The target is a DUF86 domain-containing protein from Methanospirillum.

Target sequence: MRSWILYLHDINEAISLISEFIDDLTLEEFSHDKKTMSAVRDQIMIIGEAVNHLPNEILSEYPGIPWRDIVGMRNVLVHSYFRTDPELLFLVATERLVSLSPIIISMISKYSP

Starting binder sequence: HPSRKELKEMADKIIDELKKREKKLKAKGKLSDRTKKVLDFIYKKVDSFFESDDDDDDDLDEAYNYLMQIDHLKFFLQ

Structure prediction before any mutation:
Amino acid sequence: MRSWILYLHDINEAISLISEFIDDLTLEEFSHDKKTMSAVRDQIMIIGEAVNHLPNEILSEYPGIPWRDIVGMRNVLVHSYFRTDPELLFLVATERLVSLSPIIISMISKYSP
Amino acid sequence: HPSRKELKEMADKIIDELKKREKKLKAKGKLSDRTKKVLDFIYKKVDSFFESDDDDDDDLDEAYNYLMQIDHLKFFLQ
């Protein structure tokens, strides 16, 4: 097994956890739920770290995915979180990261032995 | 940070871009009610930075930091 494939599994699990943590929360409910915000932020940081370990050759096969922005979002969201901007965290979590799951699953299928 | 005038020009550009992306998502049937409400919250918050002419440097720093985060995150609204 190629060692970097384990990071694809980490990404997929983190996306699944984010979806579970947010479930049907509204922005207002999320904004008052510091435990859930912390858990979501941790999973987003795990995704960024995992993407940073993927080979550039593999990333280049999926140019429609904003890999550079995904890796960098932990810096943006750490500043946002500590300055109480939960709407930015919620936006990333609810619309875009969940949409990556089918693509990550496809990559796992393609590159797994 | 940029001047208040420069920040207002930045804000106008960034909000215009977000509204264009929102319109595209709506046209594709991919604009959830939750996303619509978040975008409306963002638009209102940005407008609030410029409702008074008597901003201090800390207020302008806050506005600048918020705008930079939005500008970075807009790529997630495709």

All structures and binding effects here are computed predictions, and experiments might show something different.

## Step 1: positions 38 and 41

Here valine 38 to isoleucine with phenylalanine 41 to histidine, both in binder helix 2, sharply lowers predicted binding. Originally, both residues rest against target Leu27 and Glu87, with the valine also reaching Phe90 and Leu91. The variant has no reliable bound structure, so crowding at 38 or added polarity at 41 are only possible explanations.

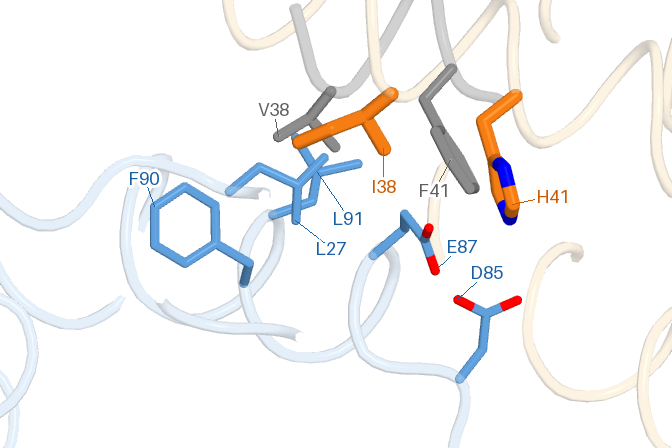
Valine 38 to isoleucine and phenylalanine 41 to histidine, with old side chains gray, new ones orange, and target residues including Leu27, Glu87 and Phe90 blue. Each close-up shows one of several predicted models, with close polar atoms joined by dashes; the description keeps to bonds found in a majority of the models.

## Step 2: positions 34 and 45

Predicted affinity for the helix 2 variant with arginine 34 to serine and lysine 45 to tyrosine goes far down. Binder Arg34 hydrogen-bonds to the target backbone at Asp23 and Leu25, while binder Lys45 forms salt bridges with target Asp85 and Glu87. The variant cannot be placed confidently, plausibly because it gives up positive charge facing an acidic surface.

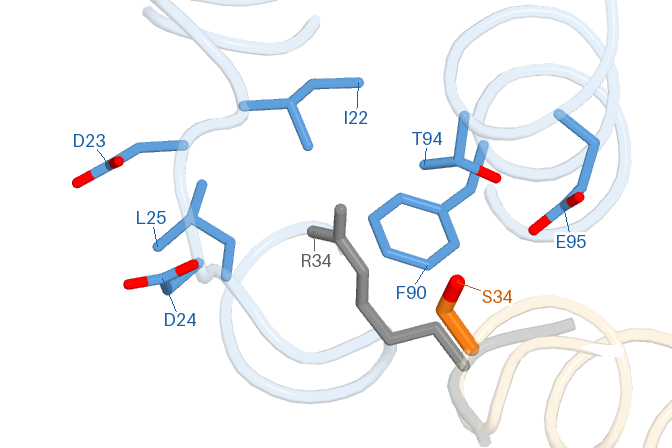
Arginine 34 to serine, overlaid on the earlier pose near target Asp23, Leu25 and Phe90.

## Step 3: positions 35 and 45

Threonine 35 to tyrosine with lysine 45 to arginine, compared with the running best, is predicted to reduce affinity. Within helix 2, arginine keeps the salt bridges to target Asp85 and Glu87. Tyrosine lies against target Leu91 and Glu95 but lacks threonine's hydrogen bond to that glutamate, which may contribute to the loss.

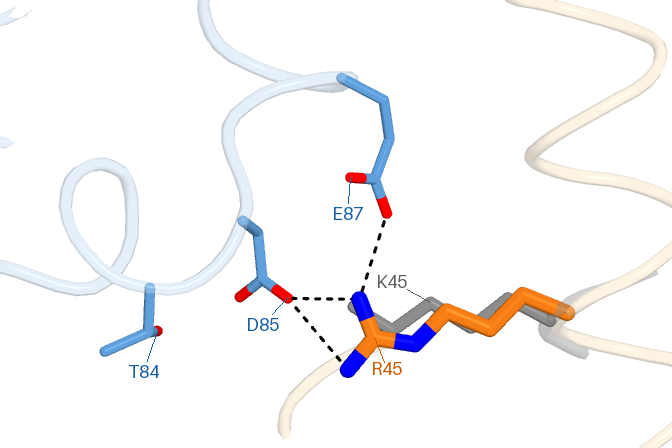
Lysine 45 to arginine beside target Thr84, Asp85 and Glu87.

## Step 4: positions 66 and 77

Here tyrosine 66 to leucine in helix 3, with leucine 77 to isoleucine in the following loop, greatly lowers modelled binding. The tyrosine covers target Asp85, Glu87 and Leu88 and hydrogen-bonds to Glu87, while binder Leu77 touches target Leu91. No dependable complex emerges, and losing the ring and its hydroxyl is one possible cause.

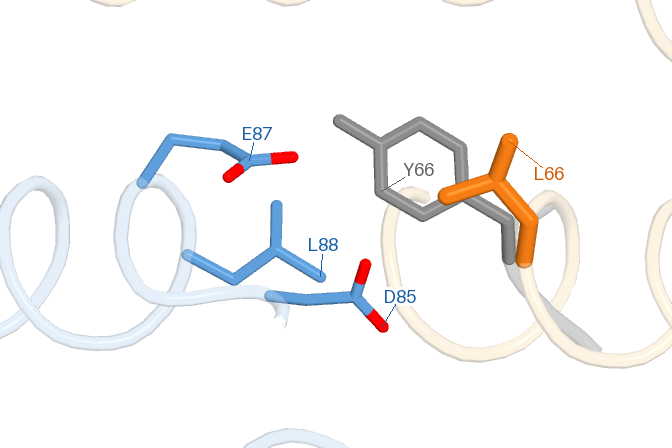
Tyrosine 66 to leucine, superimposed on the earlier pose beside target Asp85, Glu87 and Leu88.

## Step 5: positions 41 and 72

Predicted affinity for the variant with phenylalanine 41 to leucine and histidine 72 to arginine stays about the same. The smaller leucine keeps contact with target Glu87 but loses Leu27. In helix 3, arginine touches target Val76 as histidine does. Both positions appear to allow some change, but neither edit is kept.

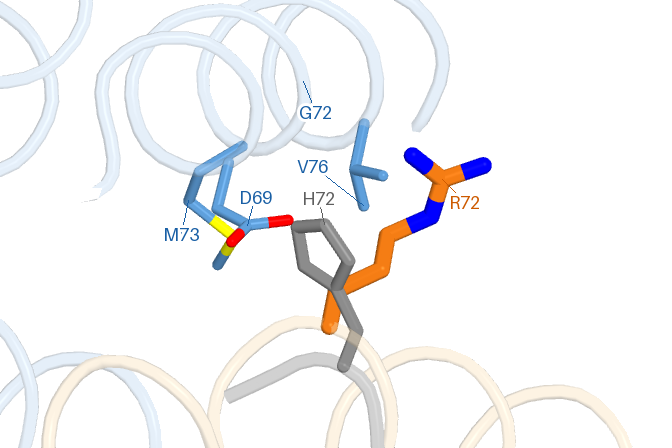
Histidine 72 to arginine near target Asp69, Met73 and Val76.

## Step 6: positions 30 and 34

Lysine 30 to arginine with arginine 34 to glutamate is predicted to reduce affinity relative to the running best. The loop lysine only grazes target Glu95, and its replacement finds no lasting partner. Glutamate trades arginine's backbone hydrogen bonds at target Asp23 and Leu25 for one at Leu27. Its negative charge probably suits this acidic loop poorly.

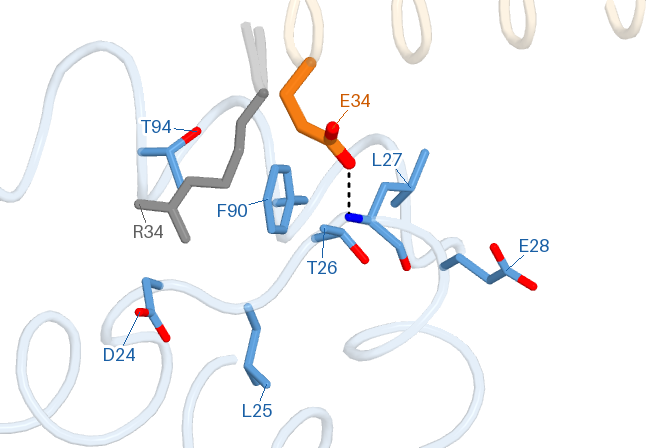
Arginine 34 to glutamate beside target Thr26, Leu27 and Phe90.

## Step 7: positions 34 and 69

Here arginine 34 to asparagine with glutamine 69 to isoleucine lowers predicted binding. From helix 3, isoleucine adds target Met73 and Phe82 to glutamine's contacts with Val76 and Leu88. However, the shorter asparagine loses the hydrogen bonds to the target backbone, and the binder shifts. These changes may outweigh the added hydrophobic contact.

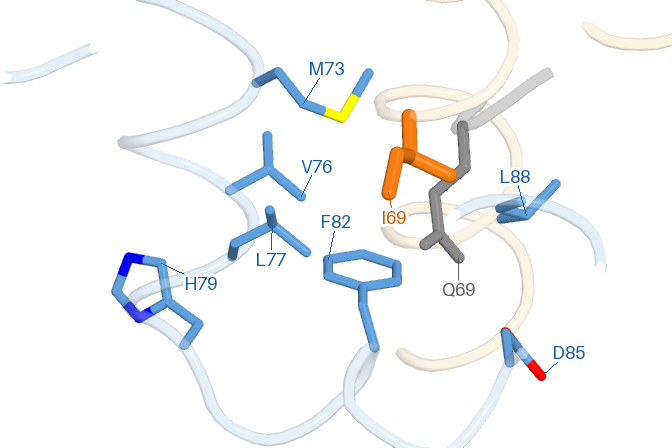
Glutamine 69 to isoleucine among target Met73, Val76, Phe82 and Leu88.

## Step 8: positions 34 and 72

Predicted affinity for the variant with arginine 34 to lysine and histidine 72 to phenylalanine is roughly unchanged. Lysine hydrogen-bonds to the target backbone at Ile22 and Leu25, suggesting that another long, positive side chain can replace arginine. Phenylalanine extends beyond target Val76 to Asp69, Gly72 and Met73, with no net gain for the pair. The starting design remains the running best.

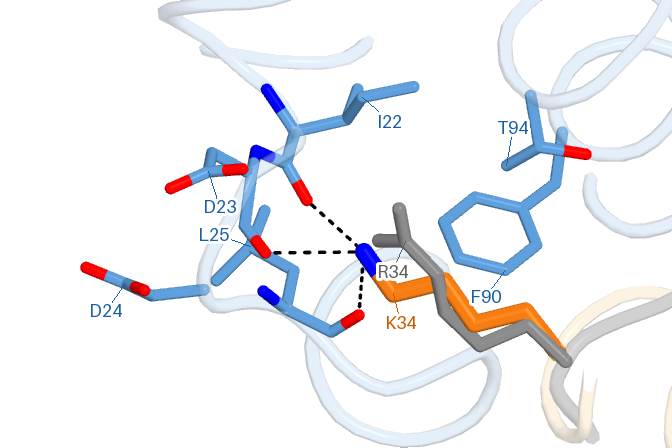
Arginine 34 to lysine near target Ile22, Leu25 and Phe90.

## Step 9: positions 25 and 37

Leucine 25 to lysine in helix 1 with lysine 37 to alanine in helix 2, compared with the running best, is predicted to enhance affinity. Neither old residue engages the target consistently. The new lysine forms a salt bridge with target Glu95, which loses its hydrogen bond to binder Ser32, and alanine just brushes target Leu27. The charge pair is a plausible source of the gain, though it is not tested alone. Both edits carry forward.

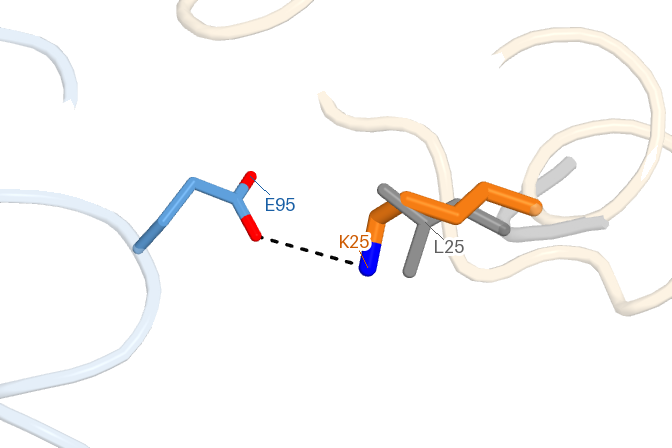
Leucine 25 to lysine beside target Glu95.

## Step 10: positions 66 and 75

Here tyrosine 66 to phenylalanine with phenylalanine 75 to asparagine, both in helix 3, steeply lowers computed binding. The edits remove the hydroxyl able to bond with target Glu87 and the ring lying against target Asp69. Either could matter, and the variant's placement is too uncertain to say which.

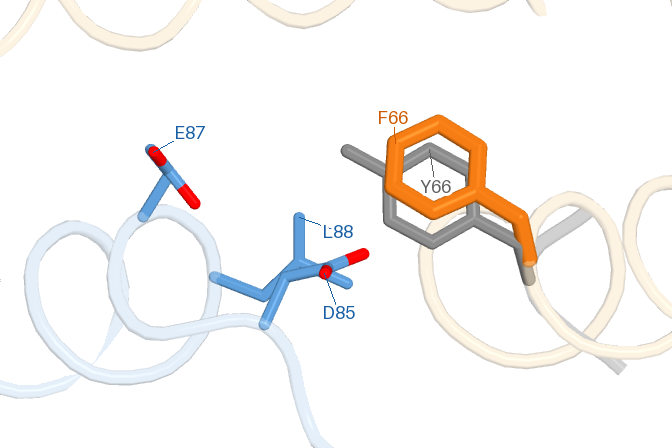
Tyrosine 66 to phenylalanine near target Asp85, Glu87 and Leu88.

## Step 11: positions 38 and 73

Predicted affinity for the variant with valine 38 to serine and leucine 73 to valine goes up. Serine gives up contact with target Phe90 but hydrogen-bonds to the backbone of Glu87. In helix 3, the new valine keeps target Val92 and exchanges Leu88 for Met73 and Leu91. Smaller side chains may let the helices settle more snugly. Both edits join the running best.

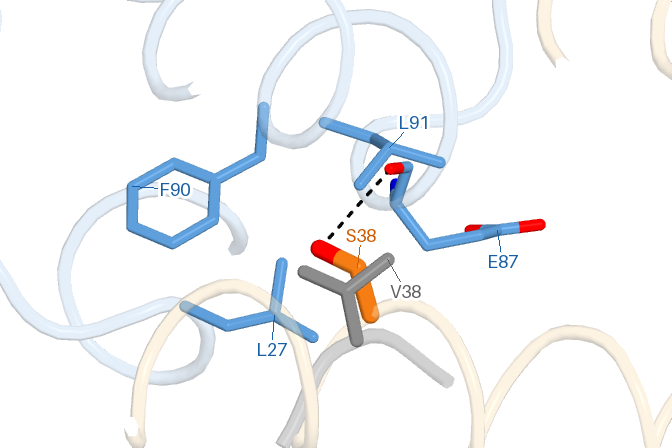
Valine 38 to serine beside target Glu87, Phe90 and Leu91.

## Step 12: positions 38 and 69

Serine 38 to aspartate with glutamine 69 to asparagine is predicted to leave affinity far below that of the running best. No trustworthy bound arrangement is found. Aspartate would put negative charge where serine bonds to target Glu87, and asparagine may fall short of glutamine's partners, target Val76 and Leu88.

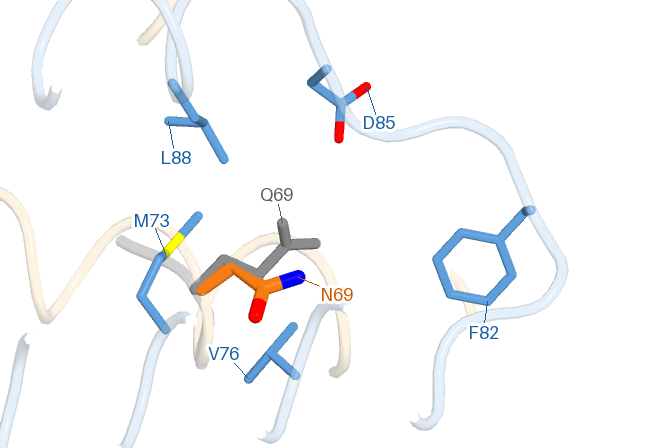
Glutamine 69 to asparagine, overlaid on the earlier pose near target Val76, Asp85 and Leu88.

## Step 13: positions 39 and 69

Here leucine 39 to phenylalanine with glutamine 69 to asparagine lowers expected binding. In helix 2, position 39 loses its faint contact with target Leu91. Asparagine hydrogen-bonds to target Asp85 but leaves Val76 and Leu88, perhaps a poor exchange. Because the same asparagine accompanies a milder loss here, binder Asp38 probably contributes to the result in step 12.

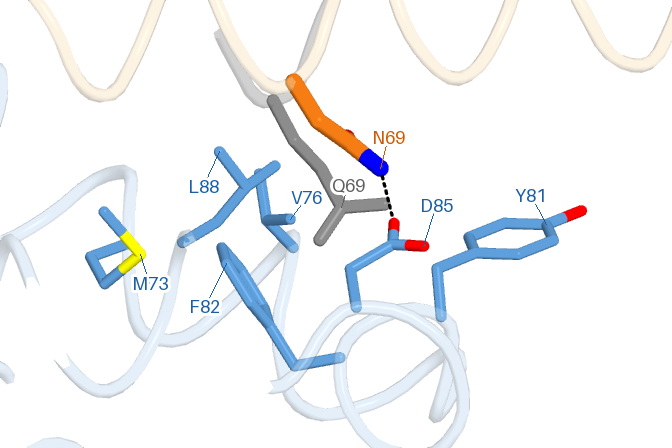
Glutamine 69 to asparagine among target Val76, Phe82, Asp85 and Leu88.

## Step 14: positions 25 and 73

Predicted affinity for the variant with lysine 25 to threonine and valine 73 to tryptophan goes down. Threonine loses the salt bridge to target Glu95. Tryptophan leaves target Met73 and spreads across Leu88, Leu91, Val92 and Glu95. The missing charge, the added bulk or both may be responsible.

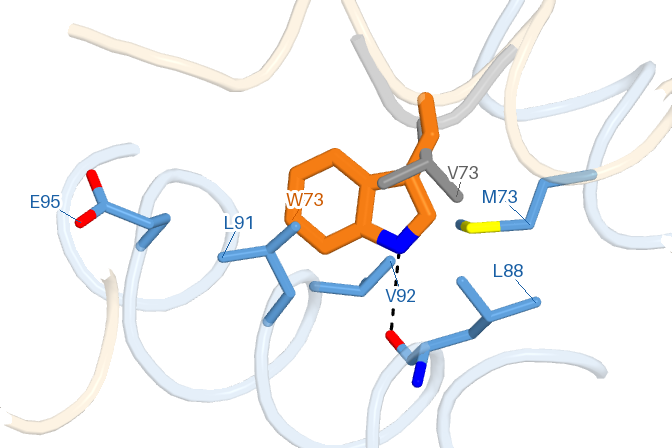
Valine 73 to tryptophan beside target Leu88, Leu91, Val92 and Glu95.

## Step 15: positions 37 and 76

Alanine 37 to valine with phenylalanine 76 to tyrosine, compared with the running best, is predicted to reduce affinity. Valine touches target Leu27 as alanine does. At the end of helix 3, tyrosine keeps target Val92 and Leu97 but loses Asp69, Ile70 and Arg96, suggesting that its hydroxyl fits this partly hydrophobic site poorly. Binder Ser38 also loses its hydrogen bond.

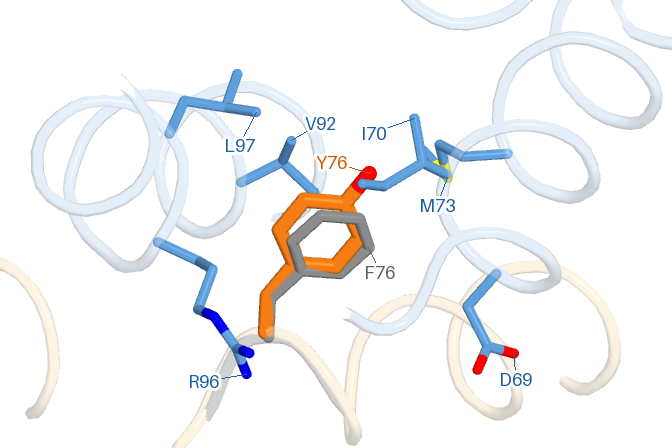
Phenylalanine 76 to tyrosine among target Ile70, Val92, Arg96 and Leu97.

## Step 16: positions 62 and 69

Here glutamate 62 to arginine with glutamine 69 to phenylalanine, both in helix 3, raises predicted binding. The glutamate has no stable partner on the target, whereas arginine forms a salt bridge with Asp85. Phenylalanine retains target Val76 and Leu88 and adds Met73, Leu77 and Val92. Charge pairing and fuller hydrophobic packing may both help, and both edits are kept.

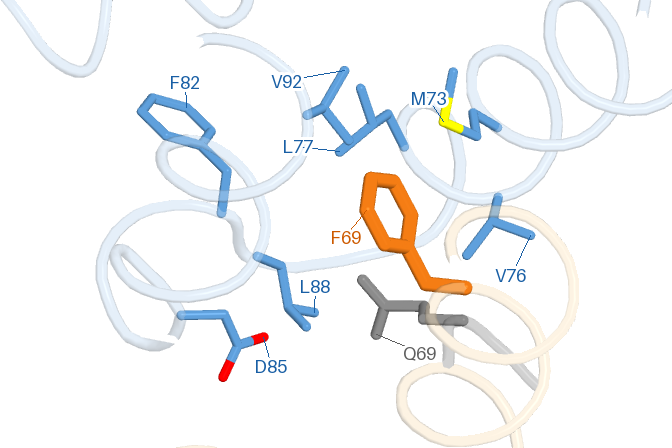
Glutamine 69 to phenylalanine among target Met73, Val76, Leu77, Leu88 and Val92.

## Step 17: positions 42 and 72

Predicted affinity for the variant with isoleucine 42 to glutamine and histidine 72 to glutamate drops sharply. In helix 2, the isoleucine meets target Leu88, while the histidine now hydrogen-bonds to target Asp69. The variant yields no credible complex, possibly because glutamine brings polarity to a hydrophobic contact and glutamate repels the aspartate. Neither edit is kept.

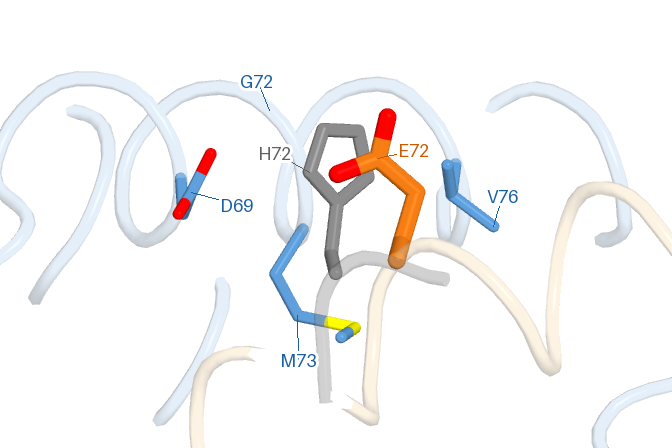
Histidine 72 to glutamate near target Asp69, Gly72 and Met73.

## What the predictions favor

The best design comes from step 16, with a confidently modelled interface and far better predicted binding than the start.

Its sequence is: HPSRKELKEMADKIIDELKKREKKKKAKGKLSDRTKASLDFIYKKVDSFFESDDDDDDDLDRAYNYLMFIDHVKFFLQ

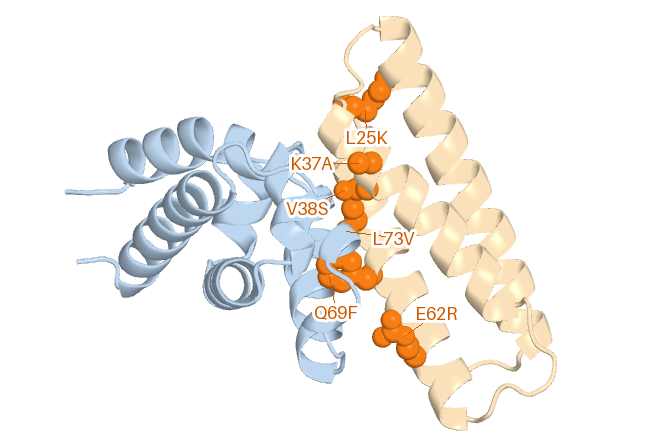
The whole final complex, with the target pale blue, the binder pale orange and side chains that differ from the start as orange spheres.

Because the edits come in pairs, preferences at single positions are inferences. The predictions favor positive side chains facing the target's acids: binder Lys25 at target Glu95, Lys45 at Asp85 and Glu87, and Arg62 at Asp85. Binder position 34 suits arginine or lysine, long enough to reach the target backbone around Leu25.

Against the hydrophobic surface around target Met73, Leu88 and Val92, they favor nonpolar binder residues: phenylalanines at 69 and 76, isoleucine at 42 and a compact valine at 73. Beside target Glu87, they favor the hydroxyls of binder Ser38 and Tyr66.

The same predictions argue against acidic residues at binder positions 34, 38 and 72, extra bulk at 38 and 73, added polarity at 42 and 76, asparagine at 69, and replacing Tyr66.